Mutating a nanobody against a TIGR01244 family phosphatase

Target, a TIGR01244 family phosphatase from Alphaproteobacteria: MLNVRMLDKKFSAAGQLTPEDIAEAARRGFKAIINNRPDGEGGPEQPTSDENRKAAEAAGMDYHYLPMTPQNLDSELLEAFRKAVEEGPGPVLAHCKSGARSAALWALVETAHNRRDIDEVLKQAAKEGYDLSGMRPVFEKFVAAHNA

Starting nanobody, numbered sequentially along the chain: EVQLVESGGGVVQPGGSLRLSCAASGFLFQLSSMHWVRQAPGKGPEWVSSISALVDSILYADSVKGRFTISRDNSKNTLYLQMNSLRPEDTALYYCARTRVGYSPYSDPLSYLKYSSQGTLVTVSS

Structure prediction before any mutation:
């Protein structure tokens, strides 16, 4: 069952998607899928990125495998995410296990690249059920690095 | 352009120590996860250690745990590898590397690293 949280007109986040959810996302008008969940994280029952890529491509959508963990969150991952959302076809649906990592990447683009106020963006994510307040030091580091 | 320049290699006796440095430029070093990789003569590359960009997460290959320490100085854009208790099997060309998108704890780390430098040679012999 596909439940999405729309963070802005071009971008929505969701929990783990199945191939069936991806077909439904295409019917709802999404043009791209971003998968932020590493293969293997949820064990053998987690759909693989290759499985979901095939579903997305069969439905005419772009597919981006951009796994995110606390250990690999860096400027190169953020730039790849930004390009998929801002330079590719939209609207975009991104997912991880719960959607929280996908929402965090969106918020990092909005604050560090698009220079929106951190408190404004955190409040916007919270309206959709994503409490990203614990990541404020991360947002501050990315914003500072992009302003330097 | 991105540059990674390794230094600090040399010849050392078994049980000795060396400190490798990797000078980085052309990218946001403070927001980049960094890695050491080595390649012994006649063998394929081997991942050695990683240090995350944002969390204090440090990982080591089993073969070097307890003997090697990875660290970074963001003010100098420099990555380090302190190598203690060196053994002949540590003889290799050592490279630093940046993370390629797609890396995760569940993937082959070597498939997701960018390195494009000459490396620094460490020879451990009597």
């Amino acid at each position: 069952m596909l439940n999405v949280r729309m963070l802005d007109k071009k971008f929505s986040a969701a929990g783990q998607l199945t191939p069936e959810d991806i077909a439904e996302a295409a019917r709802r008008g999404f043009k791209a899928i971003i998968n932020n969940r590493p293969d293997g994280e949820g064990g053998p029952e987690q759909p693989t990125s290759d499985e979901n890529r095939k579903a997305a491509e069969a439905a005419g959508m772009d597919y981006h495998y951009l796994p995110m963990t606390p250990q690999n969150l860096d400027s190169e991952l953020l730039e790849a995410f930004r390009k998929a959302v801002e330079e590719g076809p939209g609207p975009v649906l991104a997912h991880c296990k719960s959607g929280a990592r996908s929402a965090a990447l969106w918020a990092l683009v909005e604050t560090a690249h698009n220079r929106r106020d951190i408190d404004e963006v955190l409040k916007q994510a919270a309206k959709e059920g994503y409490d990203l307040s614990g990541m404020r030091p991360v947002f501050e580091k990315f914003v500072a690095a992009h302003n330097a | 352009e991105v540059q990674l320049v390794e230094s600090g290699g040399g010849v050392v006796q078994p049980g000795g120590s060396l400190r490798l440095s990797c000078a980085a430029s052309g990218f946001l070093f403070q927001l980049s996860s960094m890695h050491w990789v080595r390649q012994a003569p006649g063998k394929g590359p081997e991942w050695v250690s990683s240090i995350s960009a944002l969390v204090d997460s440090i990982l080591y290959a089993d073969s070097v745990k307890g003997r090697f320490t990875i660290s970074r100085d963001n003010s100098k854009n420099t990555l380090y590898l302190q190598m203690n208790s060196l053994r002949p099997e540590d003889t290799a060309l050592y490279y630093c590397a940046r993370t390629r998108v797609g890396y995760s704890p569940y993937s082959d780390p070597l498939s997701y690293l960018k390195y494009s430098s000459q490396g620094t040679l460490v020879t451990v012999s009597s």

All structures and binding effects here were computed, and experiments might show otherwise.

1. The S111R variant was predicted to bind more tightly than the starting design and became the current lead. Neither serine nor arginine at this position touched the target consistently. The binder's Val101 gained a contact with target Leu66, but the contacts did not explain how the arginine helped.

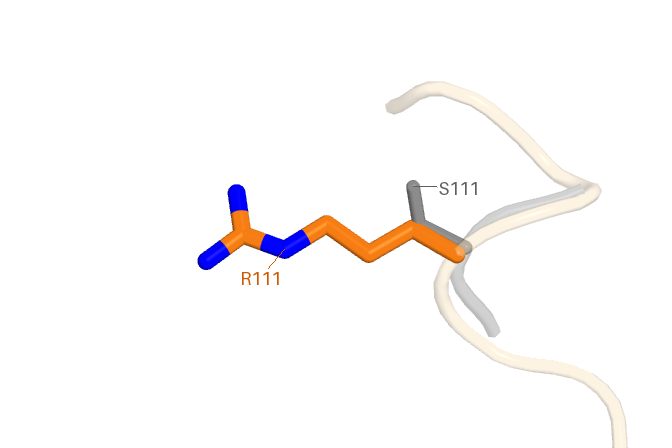
S111R, with the old side chain gray and the new one orange; target residues, blue in close-ups, are too distant to appear. Only one of the repeated predictions is pictured each time, with dashes for its possible hydrogen bonds; the description keeps to bonds found in a majority of the models.

2. Predicted affinity improved with S33N, L54I and D108N, and all three were carried forward. Ser33 had hydrogen-bonded to the backbone of target Gln71; the longer Asn33 also bonded to the Asn72 backbone and lay against Asp74 in the same loop. Ile54 kept leucine's contacts with target Leu73, Val138 and Lys141 and added Phe142. Position 108 stayed clear of the target, making the other two mutations likelier contributors, though neither was isolated.

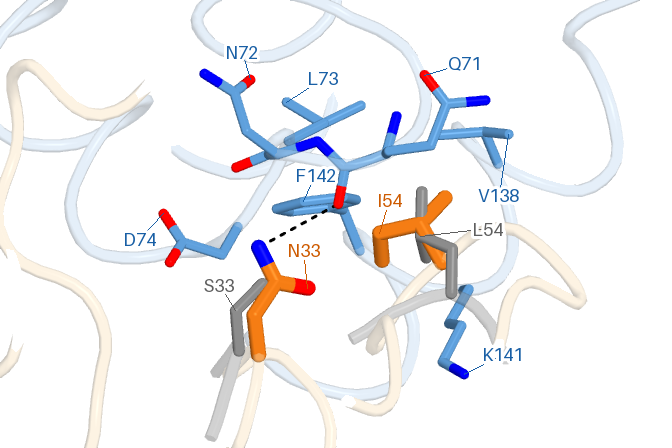
L54I and S33N with target Gln71 to Asp74, Val138, Lys141 and Phe142.

3. Under S32K and P105L, modelled binding was worse than for the current lead. Lys32 formed salt bridges with target Asp74 and Glu76, but the binder's Arg98 lost its own bridge to Glu76, suggesting competition for that carboxylate. Leu105 also gave up proline's contact with target Thr69, so either mutation could have been responsible.

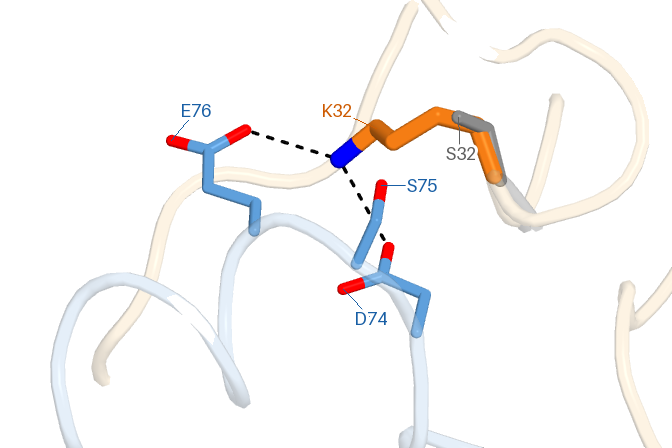
S32K beside target Asp74, Ser75 and Glu76.

4. Our calculations indicated that S104D disfavored complex formation. Ser104 had rested against target Pro38, whereas aspartate only grazed it, and the binder's Pro105 lost target Thr69. A carboxylate may have been unwelcome beside a target loop already carrying Asp39 and Glu41.

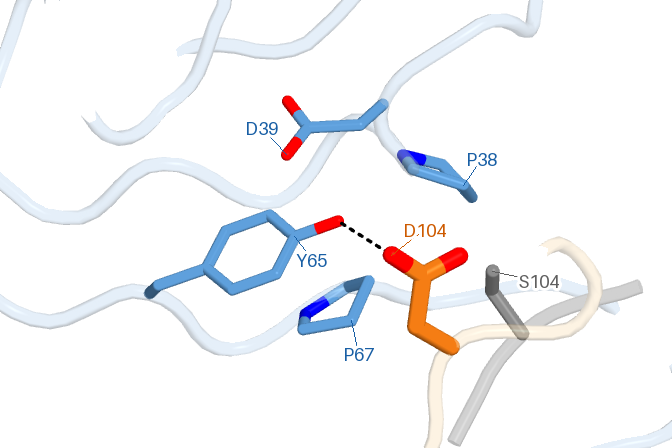
S104D with target Pro38, Asp39, Tyr65 and Pro67.

5. The variant combining N33R, R98K and V101K was predicted to bind far less tightly than the current lead. Lys98 preserved the salt bridge to target Glu76, but Arg33 lost asparagine's hydrogen bonds to the target backbone. Lys101 abandoned valine's largely hydrophobic site on target Leu66, Glu76, Leu77 and Ala80 and approached target Lys83, where repulsion probably added to the cost.

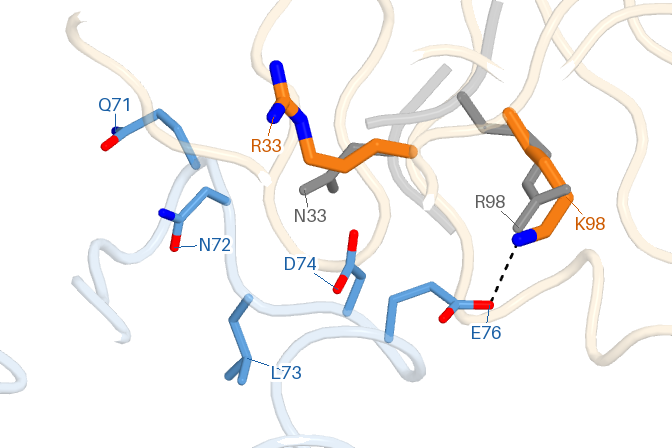
N33R and R98K with target Gln71 to Asp74 and Glu76.

6. With S32V, G102A and K114R, predicted affinity was compromised. Positions 32 and 102 remained marginal contacts, and Arg114 bridged to target Glu76 as lysine had. The losses lay elsewhere: the binder's Val101, Ser104 and Tyr106 came away from target Glu76, Pro38 and Gly40, respectively. Replacing the flexible glycine might have reshaped this binder loop, but it was not tested alone.

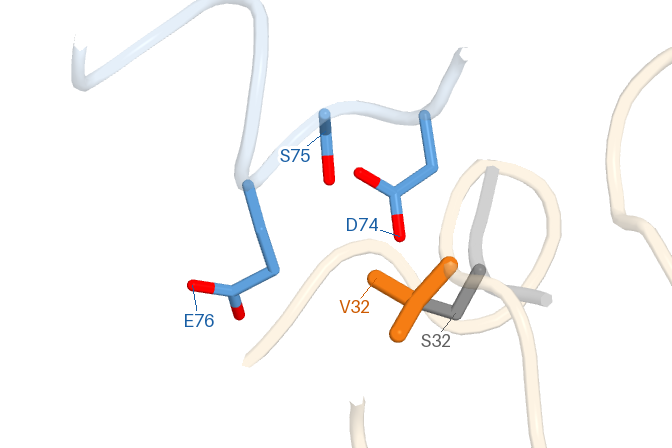
S32V near target Asp74, Ser75 and Glu76.

7. Under V55E and S107G, computed binding was better, and this variant became the current lead. Glu55 kept valine's contact with target Pro70 but not Gln71, while position 107 had no lasting contact before or after. Elsewhere, the binder's Ser32 gained hydrogen bonds to target Ser75 and Glu76, and its Asn33 backbone bonded to target Asp74. Binder Ser52 and Tyr103 lost their bonds to target Gln71 and Asn72. The benefit seemed indirect and could not be assigned to either mutation.

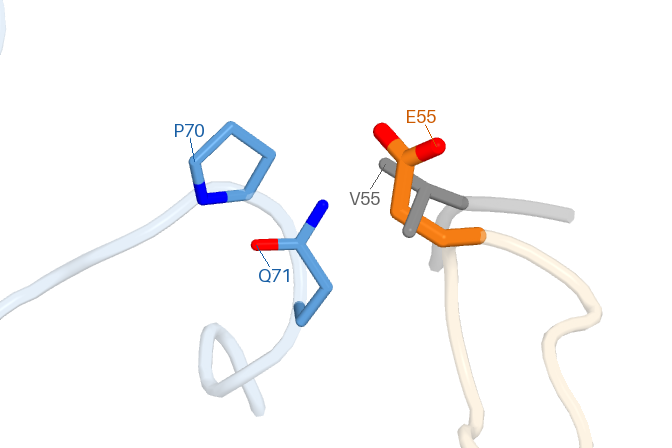
V55E beside target Pro70 and Gln71.

8. Calculations indicated that Y103F strongly disfavored complex formation. Tyr103 had only brushed target Pro67, while Phe103 lay against target Asn72 and hydrogen-bonded to it through its backbone. However, the newly acquired bonds of binder Ser32 and Asn33 disappeared. Why removing a hydroxyl should have had this effect was unclear.

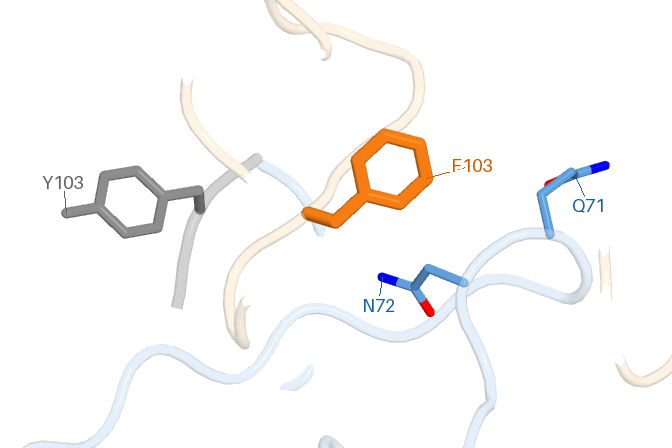
Y103F with target Gln71 and Asn72, the old binder superimposed on the new pose.

9. The modelled complex with the V101L variant was much weaker than with the current lead. Valine had touched Glu76 and Leu77 on a target helix; leucine kept only Glu76. Hydrogen bonds from the binder's Leu31 backbone to target Ser75, and from its Ser32 to target Ser75 and Glu76, also broke. The longer side chain probably fitted poorly and unseated this part of the interface.

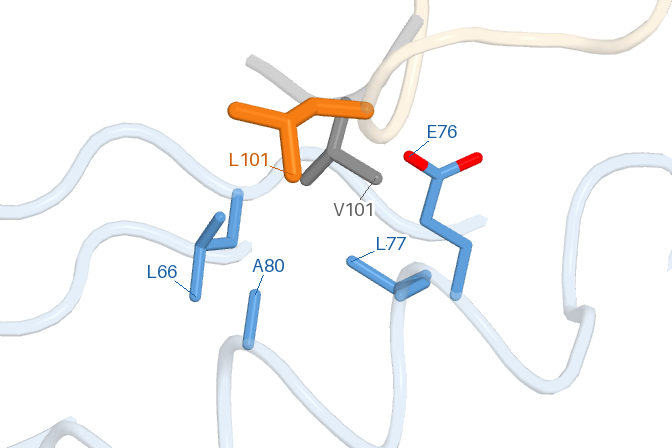
V101L with target Leu66, Glu76, Leu77 and Ala80.

10. For N33K with A53Q, predicted affinity was severely compromised. Lys33 lost asparagine's hydrogen bonds to target Gln71, Asn72 and Asp74, and Gln53 lost the bond from alanine's backbone to target Lys141. As with arginine earlier, a long cation at position 33 seemed a poor substitute for a compact amide, despite the nearby aspartate.

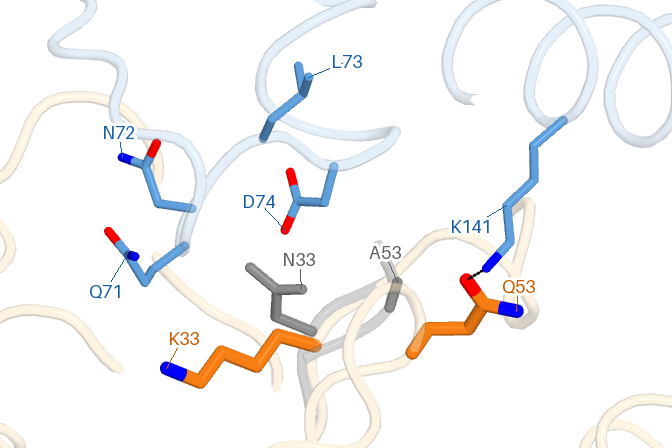
N33K and A53Q with target Gln71 to Asp74 and Lys141.

11. Under L31K and V101M, predicted binding was far worse, and the nanobody could not be placed reliably. Leu31 had hydrogen-bonded through its backbone to target Ser75 and nestled against target Lys141, Phe142 and Ala145. Burying a charge there would probably be costly, and methionine may have crowded the site of binder Val101.

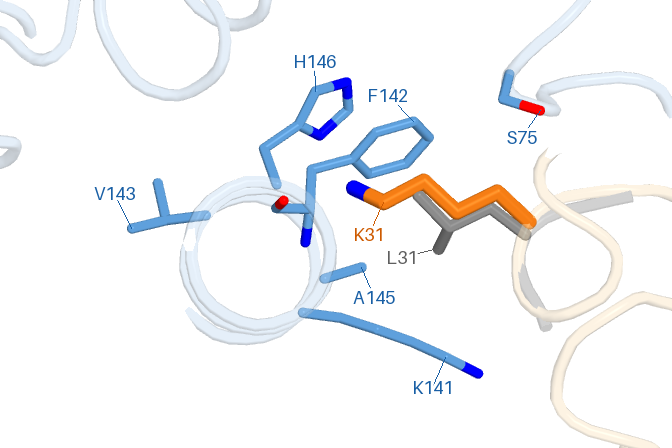
L31K overlaid on the earlier design's pose, with target Ser75, Lys141, Phe142 and Ala145.

12. With N33Y, I54L and R98G, expected affinity fell sharply, and no trustworthy bound arrangement emerged. Glycine could not replace Arg98's salt bridge to target Glu76, and tyrosine was probably too bulky for Asn33's place against the target loop. Leucine at 54 had been accommodated in the starting design, making it a less likely culprit.

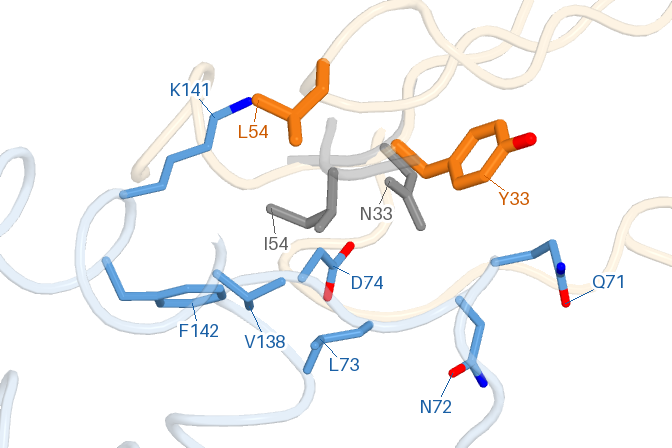
N33Y and I54L overlaid on the earlier design's pose, with target Gln71 to Asp74, Val138, Lys141 and Phe142.

13. V101A was calculated to disfavor complex formation, though less severely than V101L. Alanine only skimmed target Glu76 and Leu77, and binder Ser32 lost its hydrogen bonds. New contacts from the binder's Tyr103 and Tyr106 apparently did not compensate. With both smaller and larger side chains faring worse, this site seemed matched to valine's size and shape.

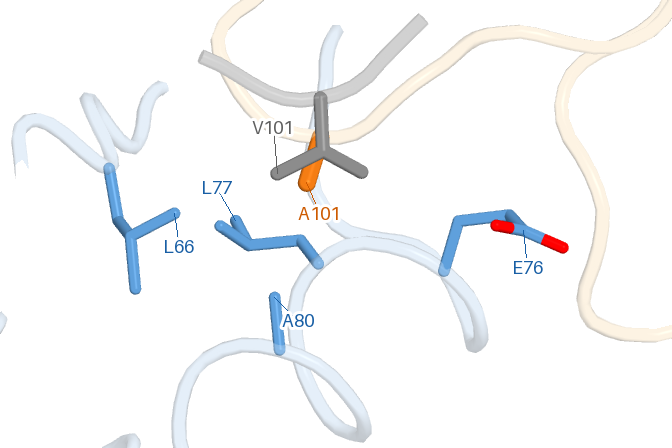
V101A with target Leu66, Glu76, Leu77 and Ala80.

14. The variant with L31M and R98H was predicted to bind far less tightly than the current lead. Its position on the target was too uncertain to assign contacts. Histidine, shorter than arginine and mostly neutral, was unlikely to sustain the bridge to target Glu76, while flexible methionine may have fitted less snugly than leucine against target Phe142 and Ala145.

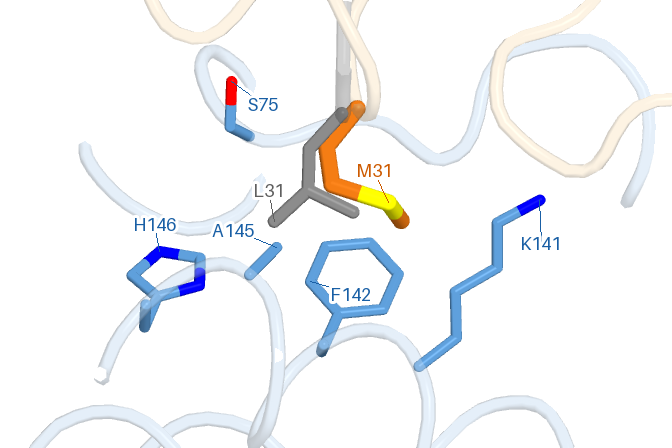
L31M with target Ser75, Lys141, Phe142, Ala145 and His146.

15. For L28H, L31Q and G102Y, computed affinity was greatly reduced, again without a dependable model of the complex. Leu28 had lain against target Ser75 and His146, beside binder Leu31, so making both polar probably weakened a shared hydrophobic surface. Tyrosine also added bulk where Gly102 had just reached target Tyr65 and Pro67.

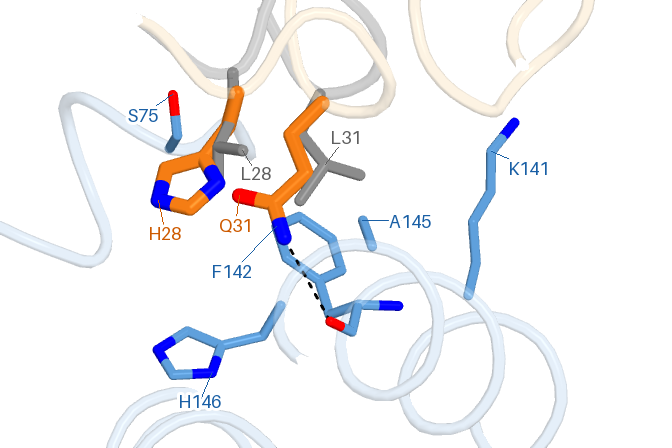
L31Q and L28H overlaid on the earlier design's pose, with target Ser75, Phe142, Ala145 and His146.

16. Under S32F, modelled binding was worse. The ring pressed against target Ser75 and Glu76 but could not make serine's hydrogen bonds to them, and binder Leu31 lost both packing and a hydrogen bond with Ser75. A small hydroxyl seemed to suit this polar helix end better than aromatic bulk.

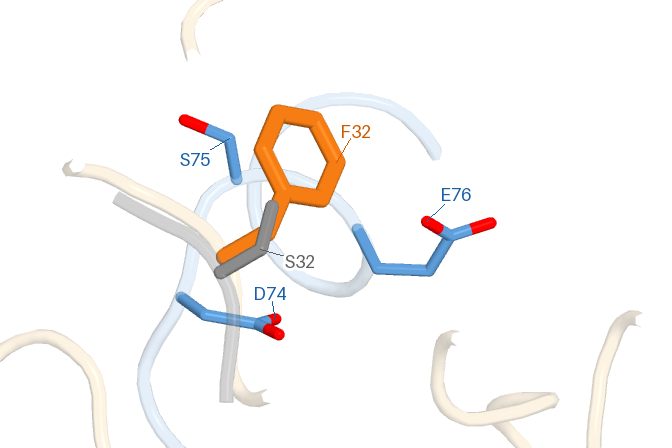
S32F beside target Asp74, Ser75 and Glu76.

17. Our calculations indicated that Q30E, N33S and P105G together strongly disfavored complex formation. Glu30 kept glutamine's contact with target Ala145, but Ser33 lost asparagine's hydrogen bonds, and Gly105 lost proline's packing against target Pro38, Pro67 and Asn72. Binder Ser32 also lost its bonds. The two shortened side chains were the likeliest causes, although their effects could not be separated.

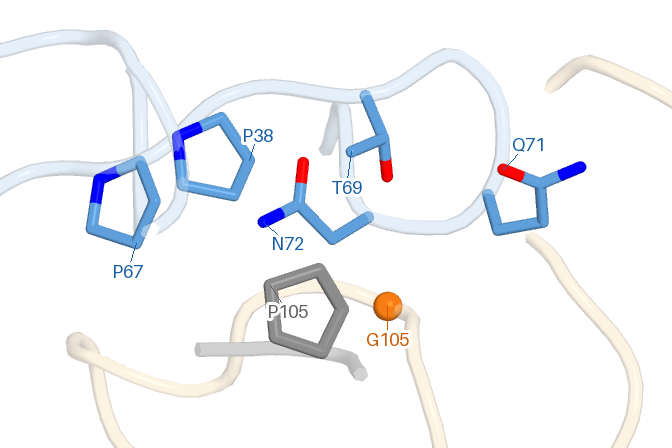
P105G with target Pro38, Pro67, Thr69, Gln71 and Asn72.

The best design overall was variant 7, carrying S33N, L54I, V55E, S107G, D108N and S111R. Its interface was modelled with confidence, and it was predicted to bind far better than the starting nanobody.

Final sequence: EVQLVESGGGVVQPGGSLRLSCAASGFLFQLSNMHWVRQAPGKGPEWVSSISAIEDSILYADSVKGRFTISRDNSKNTLYLQMNSLRPEDTALYYCARTRVGYSPYGNPLRYLKYSSQGTLVTVSS

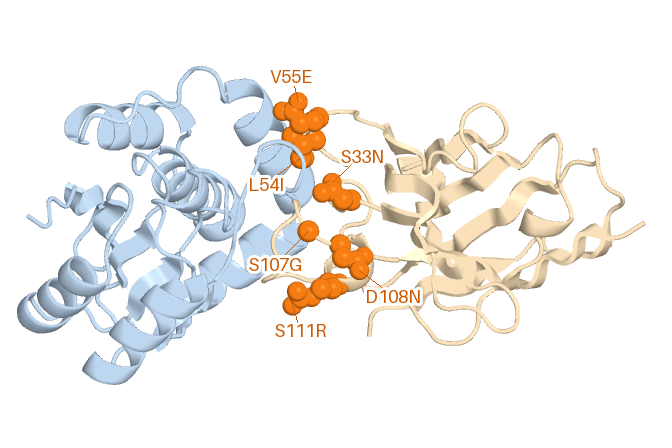
The final complex, with the target pale blue, the binder pale orange and side chains that differ from the start as orange spheres.

The predictions favored a binder fitted closely to the target's loop and helix from Gln71 to Leu77. That meant a small hydrogen-bonding serine at binder position 32, asparagine at 33 for the loop backbone, a positive side chain at 98 for target Glu76, and valine at 101 against target Leu77. Alongside, the binder's aliphatic Leu28, Leu31 and Ile54 covered the target helix from Val138 to His146, while its Pro105 and Tyr106 met the loops around target Pro38.

Single mutations gave the clearest support for keeping binder Ser32, Val101 and Tyr103, the last despite its scant contact, and for avoiding aspartate at 104. Combined mutations argued more tentatively against polar replacements for the leucines, long or bulky residues at 33, and removing the charge at 98 or the proline at 105. New contacts generally did not improve predicted binding when they came at the expense of the bonds to target Ser75 and Glu76.